A nanobody against a RodZ-like C-terminal domain

An arginine just ahead of a short, hydrophobic strand marks this site, forming a salt bridge with an aspartate of the starting nanobody. The target is a cytoskeleton protein RodZ-like C-terminal domain-containing protein from unclassified Candidatus Rokubacteria, and the sequence used may be one domain of it. All structures here are models, and every effect on binding is a computed estimate that no experiment has tested.

Target sequence: MAAVTSPYHLVARVSEPTWIRVRTEDGRLSEETIPAGQVREWVSNGPFVLTIGNAGGVSFELNGRVLPALGPSGAVISRLVLPPQQ

Starting nanobody: QVQLQESGGGLVQAGGSLRLSCAASGRTSSIFATGWFRQAPGKEREFVTAIIYDDDSTNYADSVKGRFTISRDNAKNTAYLQMNSLKPEDTAVYYCAGYVWDEDSGDPFEIYWGQGTQVTVSS

This is the structural model for those sequences.
């Protein structure tokens, strides 16, 4: 019997101003340029689709697990699915 | 675990081209992105490019944009870096990085690194 799985909890900890778009599987959309030093959180029953305007300026956690950085300051990530689906 | 091995480095004259390969082995299905980084003597390791496997989207450091191209062959678990119009300032050890999500570990996000391949561009 599989354990009941909690919803996905995504946290963004911003160290440099970073534009972030977050889409949940139910179609909700959040877009914001987030100042350095700020934290944002999202909850969803399915994967998040992210667009990140400054990959080196933000650290993500998914259910408490840290995602290593995917590029330096100024790098744009057009589409990142967390958790990865492939 | 994931192991990465770079190949394709060497000596080339300015204006020349090289193609680097990054072959992955082990739990390769856990890799969701591959990046290339480089480190010149006396400098810190710097980001060059990355490809995200979900949609094969790419990004590039400004210093290489238009000259370098990242690609991958999913069936071979290999990423490539095509380097054109090489300049002496591209001289460095080039490292590939595998970005891994391993849902079975207590710390599921991890970056694995290759050993590096030397690229030397003479003027």
């Amino acid at each position: 019997m599989a354990a009941v799985t909690s919803p996905y909890h995504l946290v963004a900890r911003v160290s440099e101003p970073t534009w972030i778009r977050v889409r949940t599987e139910d179609g909700r959309l959040s877009e914001e340029t987030i100042p350095a030093g700020q934290v944002r959180e999202w909850v969803s029953n399915g994967p998040f689709v992210l667009t990140i305007g400054n990959a080196g300026g933000v650290s993500f956690e998914l259910n408490g697990r840290v995602l290593p950085a995917l590029g330096p300051s100024g790098a744009v990530i057009s589409r990142l699915v967390l958790p990865p689906q492939q | 675990q994931v192991q990465l091995q770079e190949s394709g480095g060497g000596l080339v004259q300015a204006g020349g081209s090289l193609r680097l390969s990054c072959a992955a082995s082990g739990r390769t299905s856990s890799i969701f992105a591959t990046g290339w980084f480089r480190q010149a003597p006396g400098k810190e390791r710097e980001f060059v490019t990355a490809i995200i496997y979900d949609d094969d989207s790419t990004n590039y450091a400004d210093s290489v944009k238009g000259r370098f191209t990242i690609s991958r062959d999913n069936a071979k678990n290999t990423a490539y870096l095509q380097m054109n119009s090489l300049k002496p300032e591209d001289t460095a050890v080039y490292y590939c990085a595998g970005y891994v999500w391993d849902e079975d570990s207590g710390d599921p996000f991890e970056i694995y690194w290759g050993q590096g391949t030397q690229v030397t561009v003479s003027s």

Numbering runs sequentially along each chain and follows no antibody scheme. The arginine is the target's Arg79, met by Asp54 and Asp55 of the binder's CDR2. CDR3 lies along the target loop from Arg65 to Leu70 and reaches its Pro83 and Pro84, while Phe32 of CDR1 touches the target's Leu67, Leu80 and Pro84. Each variant carries substitutions in the nanobody and is compared with the best design so far.

1. Phe109His+Ile111Met, both in CDR3, is predicted to destabilize the complex severely. In the starting design, Phe109 lies against the target's Arg65, Val66, Leu67, Pro68 and Leu82, and Ile111 rests on that same Pro68. The variant has no reliable docking position. A polar imidazole is plausibly a poor match for this greasy patch, but the flexible methionine may also contribute.

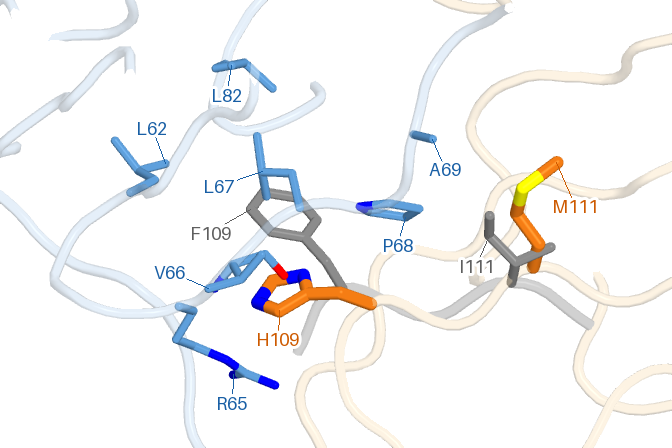
Phe109His+Ile111Met beside the target's Arg65 to Ala69 and Leu82, with old side chains in gray, new ones in orange and target residues in blue. Each close-up shows one of several predicted models, with close polar atoms joined by dashes; a bond that most other predictions lack is treated as absent in the text.

2. Tyr53Met+Tyr99Ala also brings a large predicted destabilization, and the nanobody can no longer be placed with confidence. Tyr53 in CDR2 has no consistent contact with the target, whereas Tyr99 in CDR3 covers the target's Ala69 and Leu70 and hydrogen bonds to the Ala69 backbone. Alanine has neither the ring nor the hydroxyl, making it the likelier cause, though the substitutions are not separated.

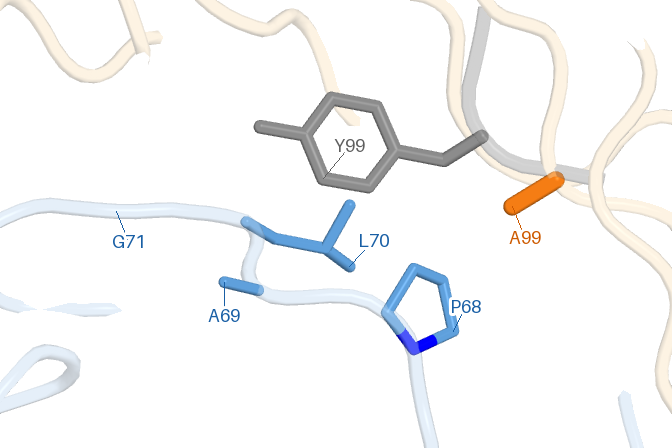
Tyr99Ala next to the target's Pro68, Ala69, Leu70 and Gly71.

3. With Phe32Leu+Phe109Gly, the complex is predicted to be far less stable. The binder's two rings meet at the target's Leu67, with Phe32 extending to Leu80 and Pro84. Shrinking one and deleting the other presumably strips away much of the hydrophobic contact, and no convincing bound arrangement remains.

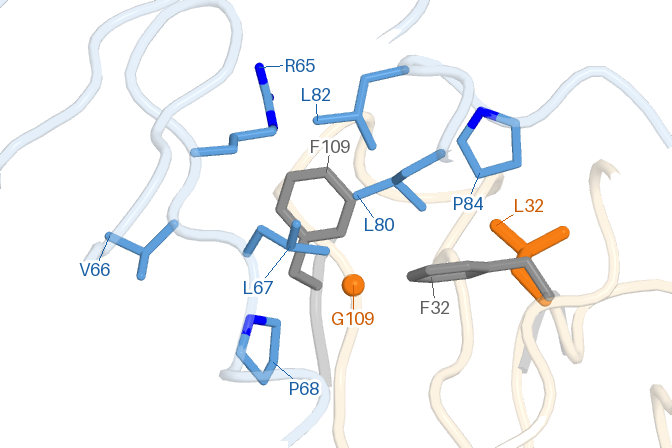
Phe32Leu+Phe109Gly laid onto the earlier design's pose, among target residues including Leu67, Pro68, Leu80 and Leu82.

4. Tyr53Leu+Phe109Glu is predicted to destabilize the complex, though less drastically. Glutamate at binder position 109 would bring a charge against the target's Leu67 and Leu82, where shedding water is costly. The target's nearby Arg65 might offer some compensation, but the pose is too uncertain to show that or to explain the milder loss.

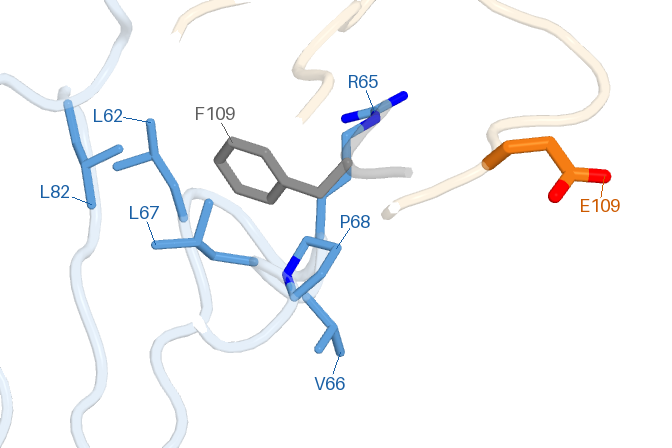
Phe109Glu laid onto the earlier design's pose, near the target's Leu62, Arg65 to Pro68 and Leu82.

5. For Phe32Ile+Ile111Phe, the prediction is a strong destabilization. The binder trades a flat ring for a branched chain beside the target's Leu80, and gains a bulky ring beside the target's Pro68. Its overall composition is unchanged, yet it finds no dependable pose, which suggests that shape matters at one or both positions.

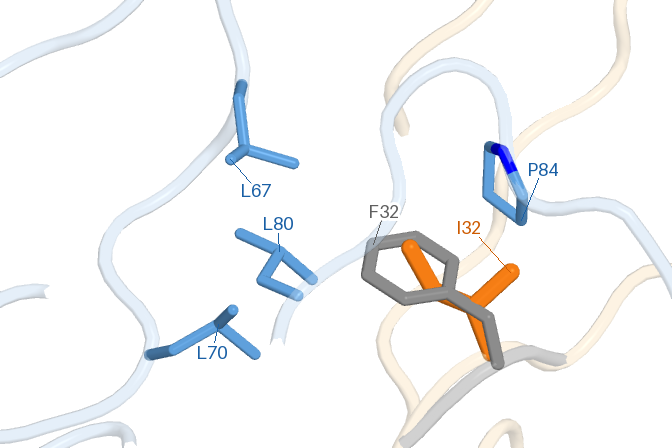
Phe32Ile laid onto the earlier design's pose, with the target's Leu67, Leu70, Leu80 and Pro84.

6. Phe32His+Phe109Leu is predicted to destabilize the complex greatly. Histidine keeps a ring in CDR1 but makes it polar, while leucine keeps the CDR3 position nonpolar but gives up the ring. Either could spoil the packing around the target's Leu67, and the unresolved pose cannot tell us which does.

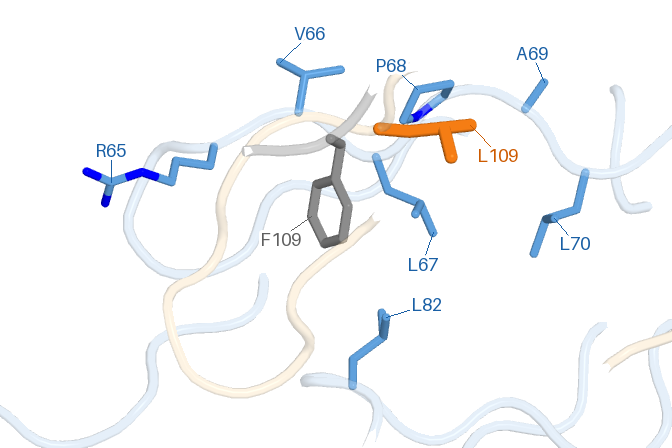
Phe109Leu laid onto the earlier design's pose, alongside the target's Arg65 to Leu70 and Leu82.

7. A large predicted destabilization follows Phe109Pro+Glu110Lys, again without a trustworthy pose. Proline lacks the reach of the binder's Phe109 and constrains the CDR3 backbone. Its neighbor Glu110 only grazes the target's Pro68, so the lost ring is the more obvious suspect, although the charge reversal may matter too.

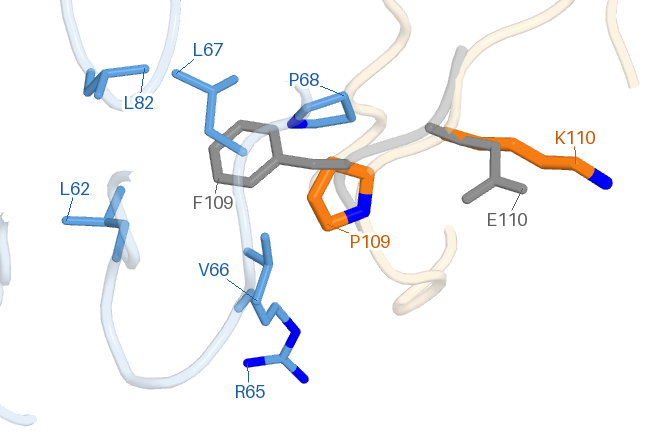
Phe109Pro+Glu110Lys laid onto the earlier design's pose, facing the target's Leu62, Arg65 to Pro68 and Leu82.

8. Ala50Val+Asp107Asn is predicted to stabilize the complex and becomes the best design so far. In CDR2, Ala50 just brushes the target's Leu70, and valine makes no persistent contact. In CDR3, Asp107 has no regular partner, and asparagine lightly touches the target's Val66. These small changes do not explain the gain, and neither substitution can be credited alone. Both are carried forward.

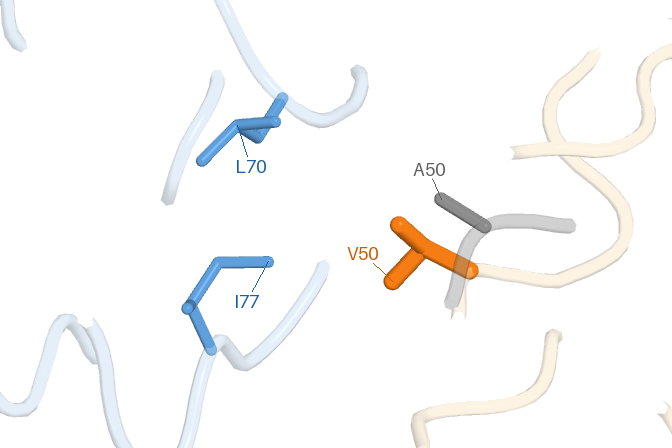
Ala50Val with the target's Leu70 and Ile77.

9. Trp101Val, in CDR3, is predicted to destabilize the complex sharply. In the best design so far, the indole lies against the target's Leu62, Pro83 and Pro84; with valine, the docking becomes uncertain. Prolines stack well on aromatic faces, and a short branched chain probably cannot provide that surface.

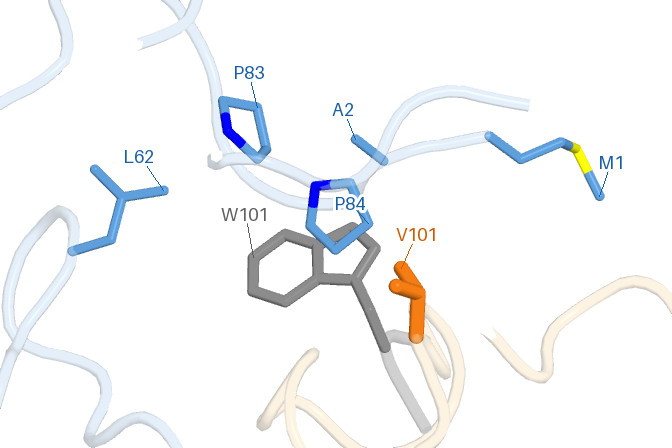
Trp101Val near the target's Met1, Ala2, Leu62, Pro83 and Pro84.

10. Trp101Phe is predicted to stabilize the complex substantially. The phenyl ring keeps the target's Pro83 and Pro84 and exchanges its Leu62 for Val4, near the target's N terminus. Elsewhere, the binder's Pro108 also reaches Val4, and its Phe32 picks up the target's Leu70. The smaller ring seems to preserve the aromatic face that valine lacks while letting the surrounding loops settle more closely. Phe101 joins the best design so far.

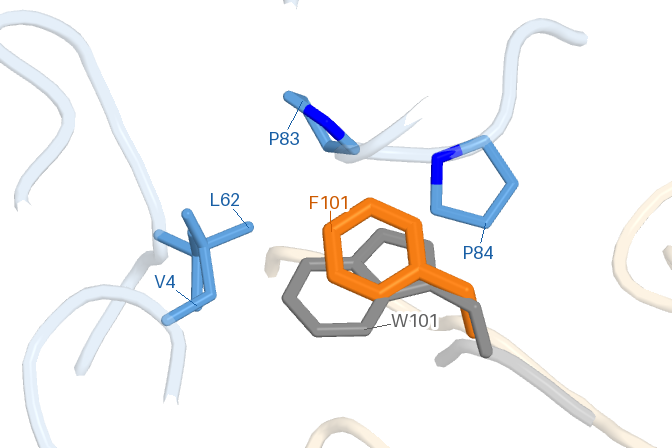
Trp101Phe among the target's Val4, Leu62, Pro83 and Pro84.

11. With Asn59Lys+Phe109Leu, the modeled complex is heavily destabilized and its pose is poorly defined. The binder's Asn59 touches the target's Ala75 and hydrogen bonds to the Val76 backbone, a geometry the longer lysine may not reproduce. The binder's Phe109 by now reaches the target's Leu62 and Pro84 in addition to its earlier partners, so there is much to lose at either position.

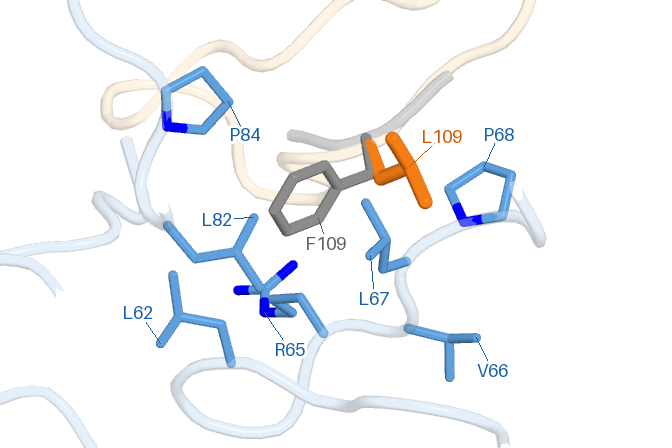
Phe109Leu laid onto the earlier design's pose, with target residues including Leu62, Leu67, Leu82 and Pro84.

12. Phe109Ser on its own is predicted to destabilize the complex severely. Serine only skims the target's Arg65 and Val66, abandoning the rest of the ring's patch. The binder's Asn59 and Gly106 lose their hydrogen bonds to the target's Val76 and Arg65, respectively, and its Pro108 leaves the target's Val4. New contacts, from the binder's Phe101 to the target's Leu62 and from the binder's Asp102 backbone to Arg65, do not compensate. The ring at 109 appears to position much of the interface.

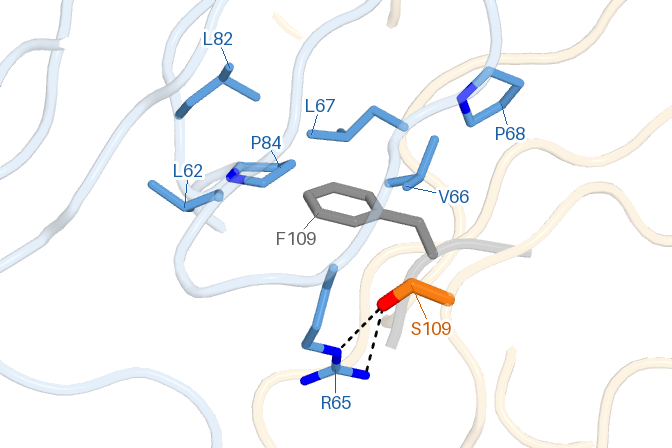
Phe109Ser opposite the target's Leu62, Arg65 to Pro68, Leu82 and Pro84.

13. Phe32His alone gives a large predicted destabilization, with no well-supported pose. The binder's Phe32 sits against the target's Leu70, Leu80 and Pro84, whose side chains offer an imidazole no hydrogen-bonding partner. A ring is evidently insufficient here, and it probably needs to be nonpolar as well.

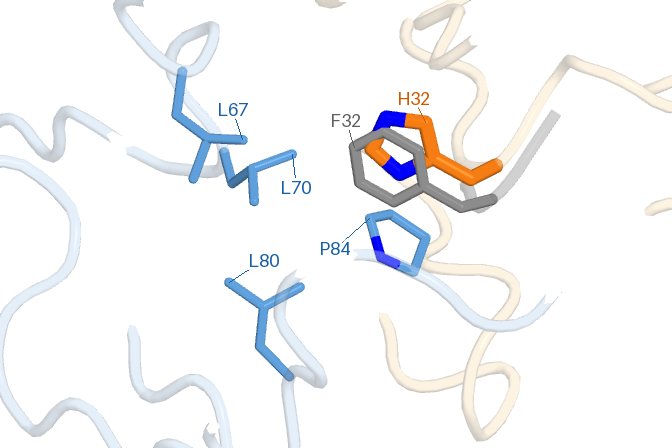
Phe32His amid the target's Leu67, Leu70, Leu80 and Pro84.

14. Phe109Leu, now by itself, is predicted to destabilize the complex profoundly and leaves the docking unresolved. Leucine is hydrophobic, but it probably cannot span the target's Leu62, Pro68, Leu82 and Pro84 as the flat ring does. This substitution could account for the losses in variants 6 and 11, so the effect of Asn59Lys remains unknown.

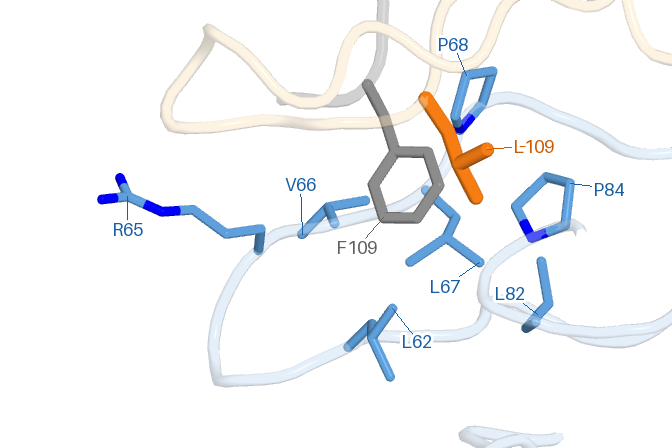
Phe109Leu in front of the target's Leu62, Arg65 to Pro68, Leu82 and Pro84.

15. Ser57Ile, in CDR2, leaves the predicted stability essentially unchanged. Serine has only glancing contact with the target's Ser78 and Arg79, whereas isoleucine rests against Arg79. The binder's Ile52 gains the target's Leu80 as its Phe32 loses it, so the changes may simply cancel. Ser57 stays.

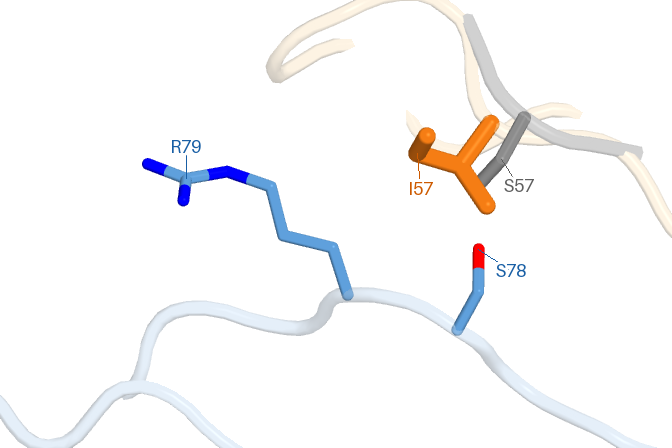
Ser57Ile beside the target's Ser78 and Arg79.

16. Phe32Pro+Pro108Ser is predicted to destabilize the complex strongly, and no credible pose emerges. Proline would withdraw the CDR1 ring from the target's leucines and could distort that loop. Serine would replace the rigid CDR3 residue that lies against the target's Val4 and Arg65. Given the sensitivity of binder position 32, the pair says little about position 108.

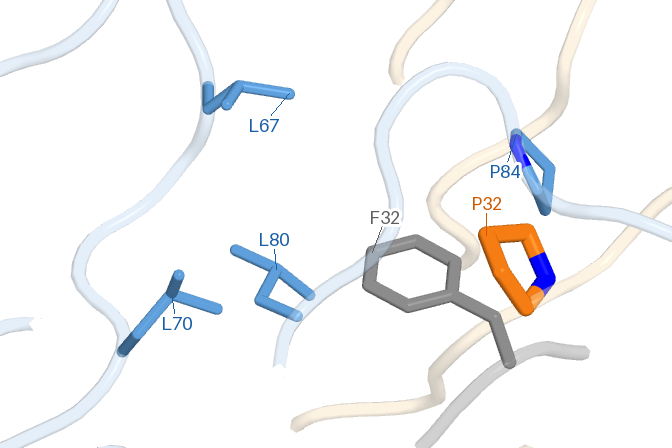
Phe32Pro with the target's Leu67, Leu70, Leu80 and Pro84.

17. The prediction for Phe101Trp+Gly106Pro is a major destabilization. Tryptophan returns to the target's Leu62, Pro83 and Pro84, giving up Val4. Proline only brushes the target's Arg65, to which the Gly106 backbone was hydrogen bonded. The binder's Phe32, Pro108 and Phe109 also lose the target's Leu80, Val4 and Leu62, respectively. Because this reverses variant 10, crowding by the indole is a reasonable inference, while the proline's share is unclear.

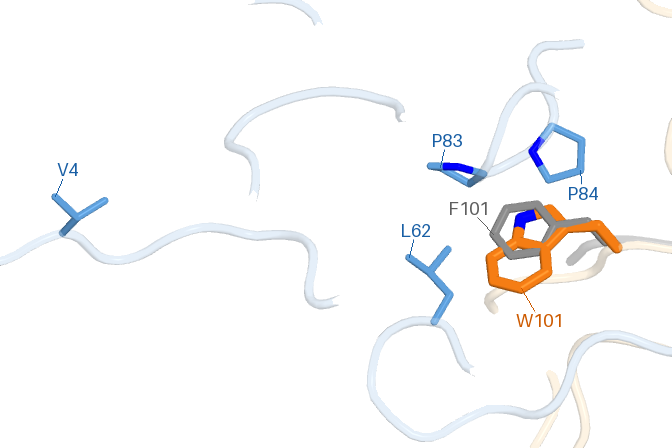
Phe101Trp next to the target's Val4, Leu62, Pro83 and Pro84.

18. Glu103Leu, in CDR3, is predicted to destabilize the complex. Glu103 makes a main-chain to main-chain hydrogen bond with the target's Val4. Leucine packs against that valine instead, and the binder's Pro108 loses touch with it. Since leucine has the same backbone groups, the missing bond suggests a local shift that the new hydrophobic contact does not repay.

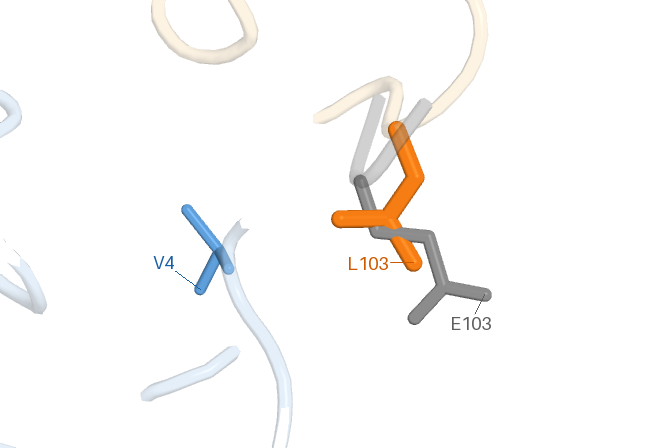
Glu103Leu beside the target's Val4.

19. Gly106Pro+Ile111Val is predicted to stabilize the complex, and both substitutions are kept. The binder's Pro106 again trades the backbone hydrogen bond to the target's Arg65 for a faint contact, while its Val111 still rests on the target's Pro68. The contacts do not account for the gain. Proline may stiffen CDR3 in a useful shape, or the shorter valine may fit better. Proline is at least tolerated in this setting, which points further toward tryptophan as the problem in variant 17.

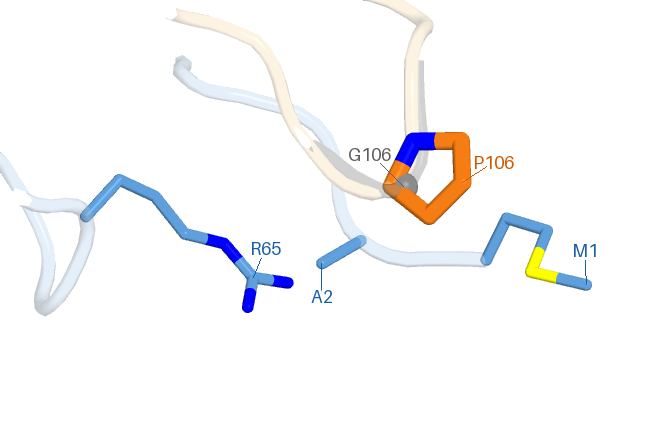
Gly106Pro near the target's Met1, Ala2 and Arg65.

The best design overall carries Ala50Val+Trp101Phe+Gly106Pro+Asp107Asn+Ile111Val. It is predicted to form a much more stable complex than the starting nanobody, and its interface is modeled with confidence.

Final nanobody: QVQLQESGGGLVQAGGSLRLSCAASGRTSSIFATGWFRQAPGKEREFVTVIIYDDDSTNYADSVKGRFTISRDNAKNTAYLQMNSLKPEDTAVYYCAGYVFDEDSPNPFEVYWGQGTQVTVSS

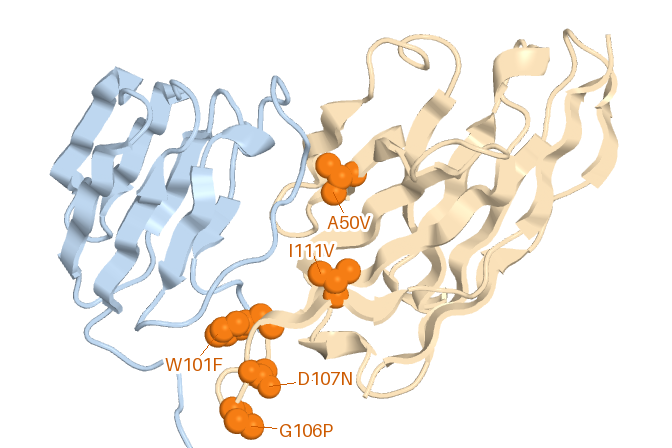
The whole final complex, with the target in pale blue, the binder in pale orange and the side chains that differ from the start as orange spheres.

For this target, the predictions favor nonpolar aromatic rings at three binder positions. Phe109 covers the target's Leu62, Arg65 to Pro68, Leu82 and Pro84. Phe32 meets the target's Leu70, Leu80 and Pro84. Phe101 lies against the target's Val4, Pro83 and Pro84, where phenylalanine is preferred to both the larger tryptophan and the smaller valine.

Around these rings, the favored design keeps Tyr99 on the target's Pro68 and Leu70, Val111 on Pro68, Pro108 on Val4 and Arg65, and the Glu103 backbone bonded to Val4. It also retains the binder's Asp54 salt bridge to the target's Arg79, the Asn59 hydrogen bond to the Val76 backbone, and framework Phe47 on Gly71 and Pro72, although none of these three is tested alone. Val50, Pro106, Asn107 and Val111 are supported only in the pairs in which they arrive.

The predictions argue against small, polar or aliphatic replacements for the binder's Phe109 and against histidine at 32, and every other replacement tried at those positions belongs to a less stable modeled complex. Adding hydrophobic side chains at the rim, at 57 or 103, brings no predicted benefit. What the models favor is a close fit of appropriately sized rings to the target's leucines and prolines.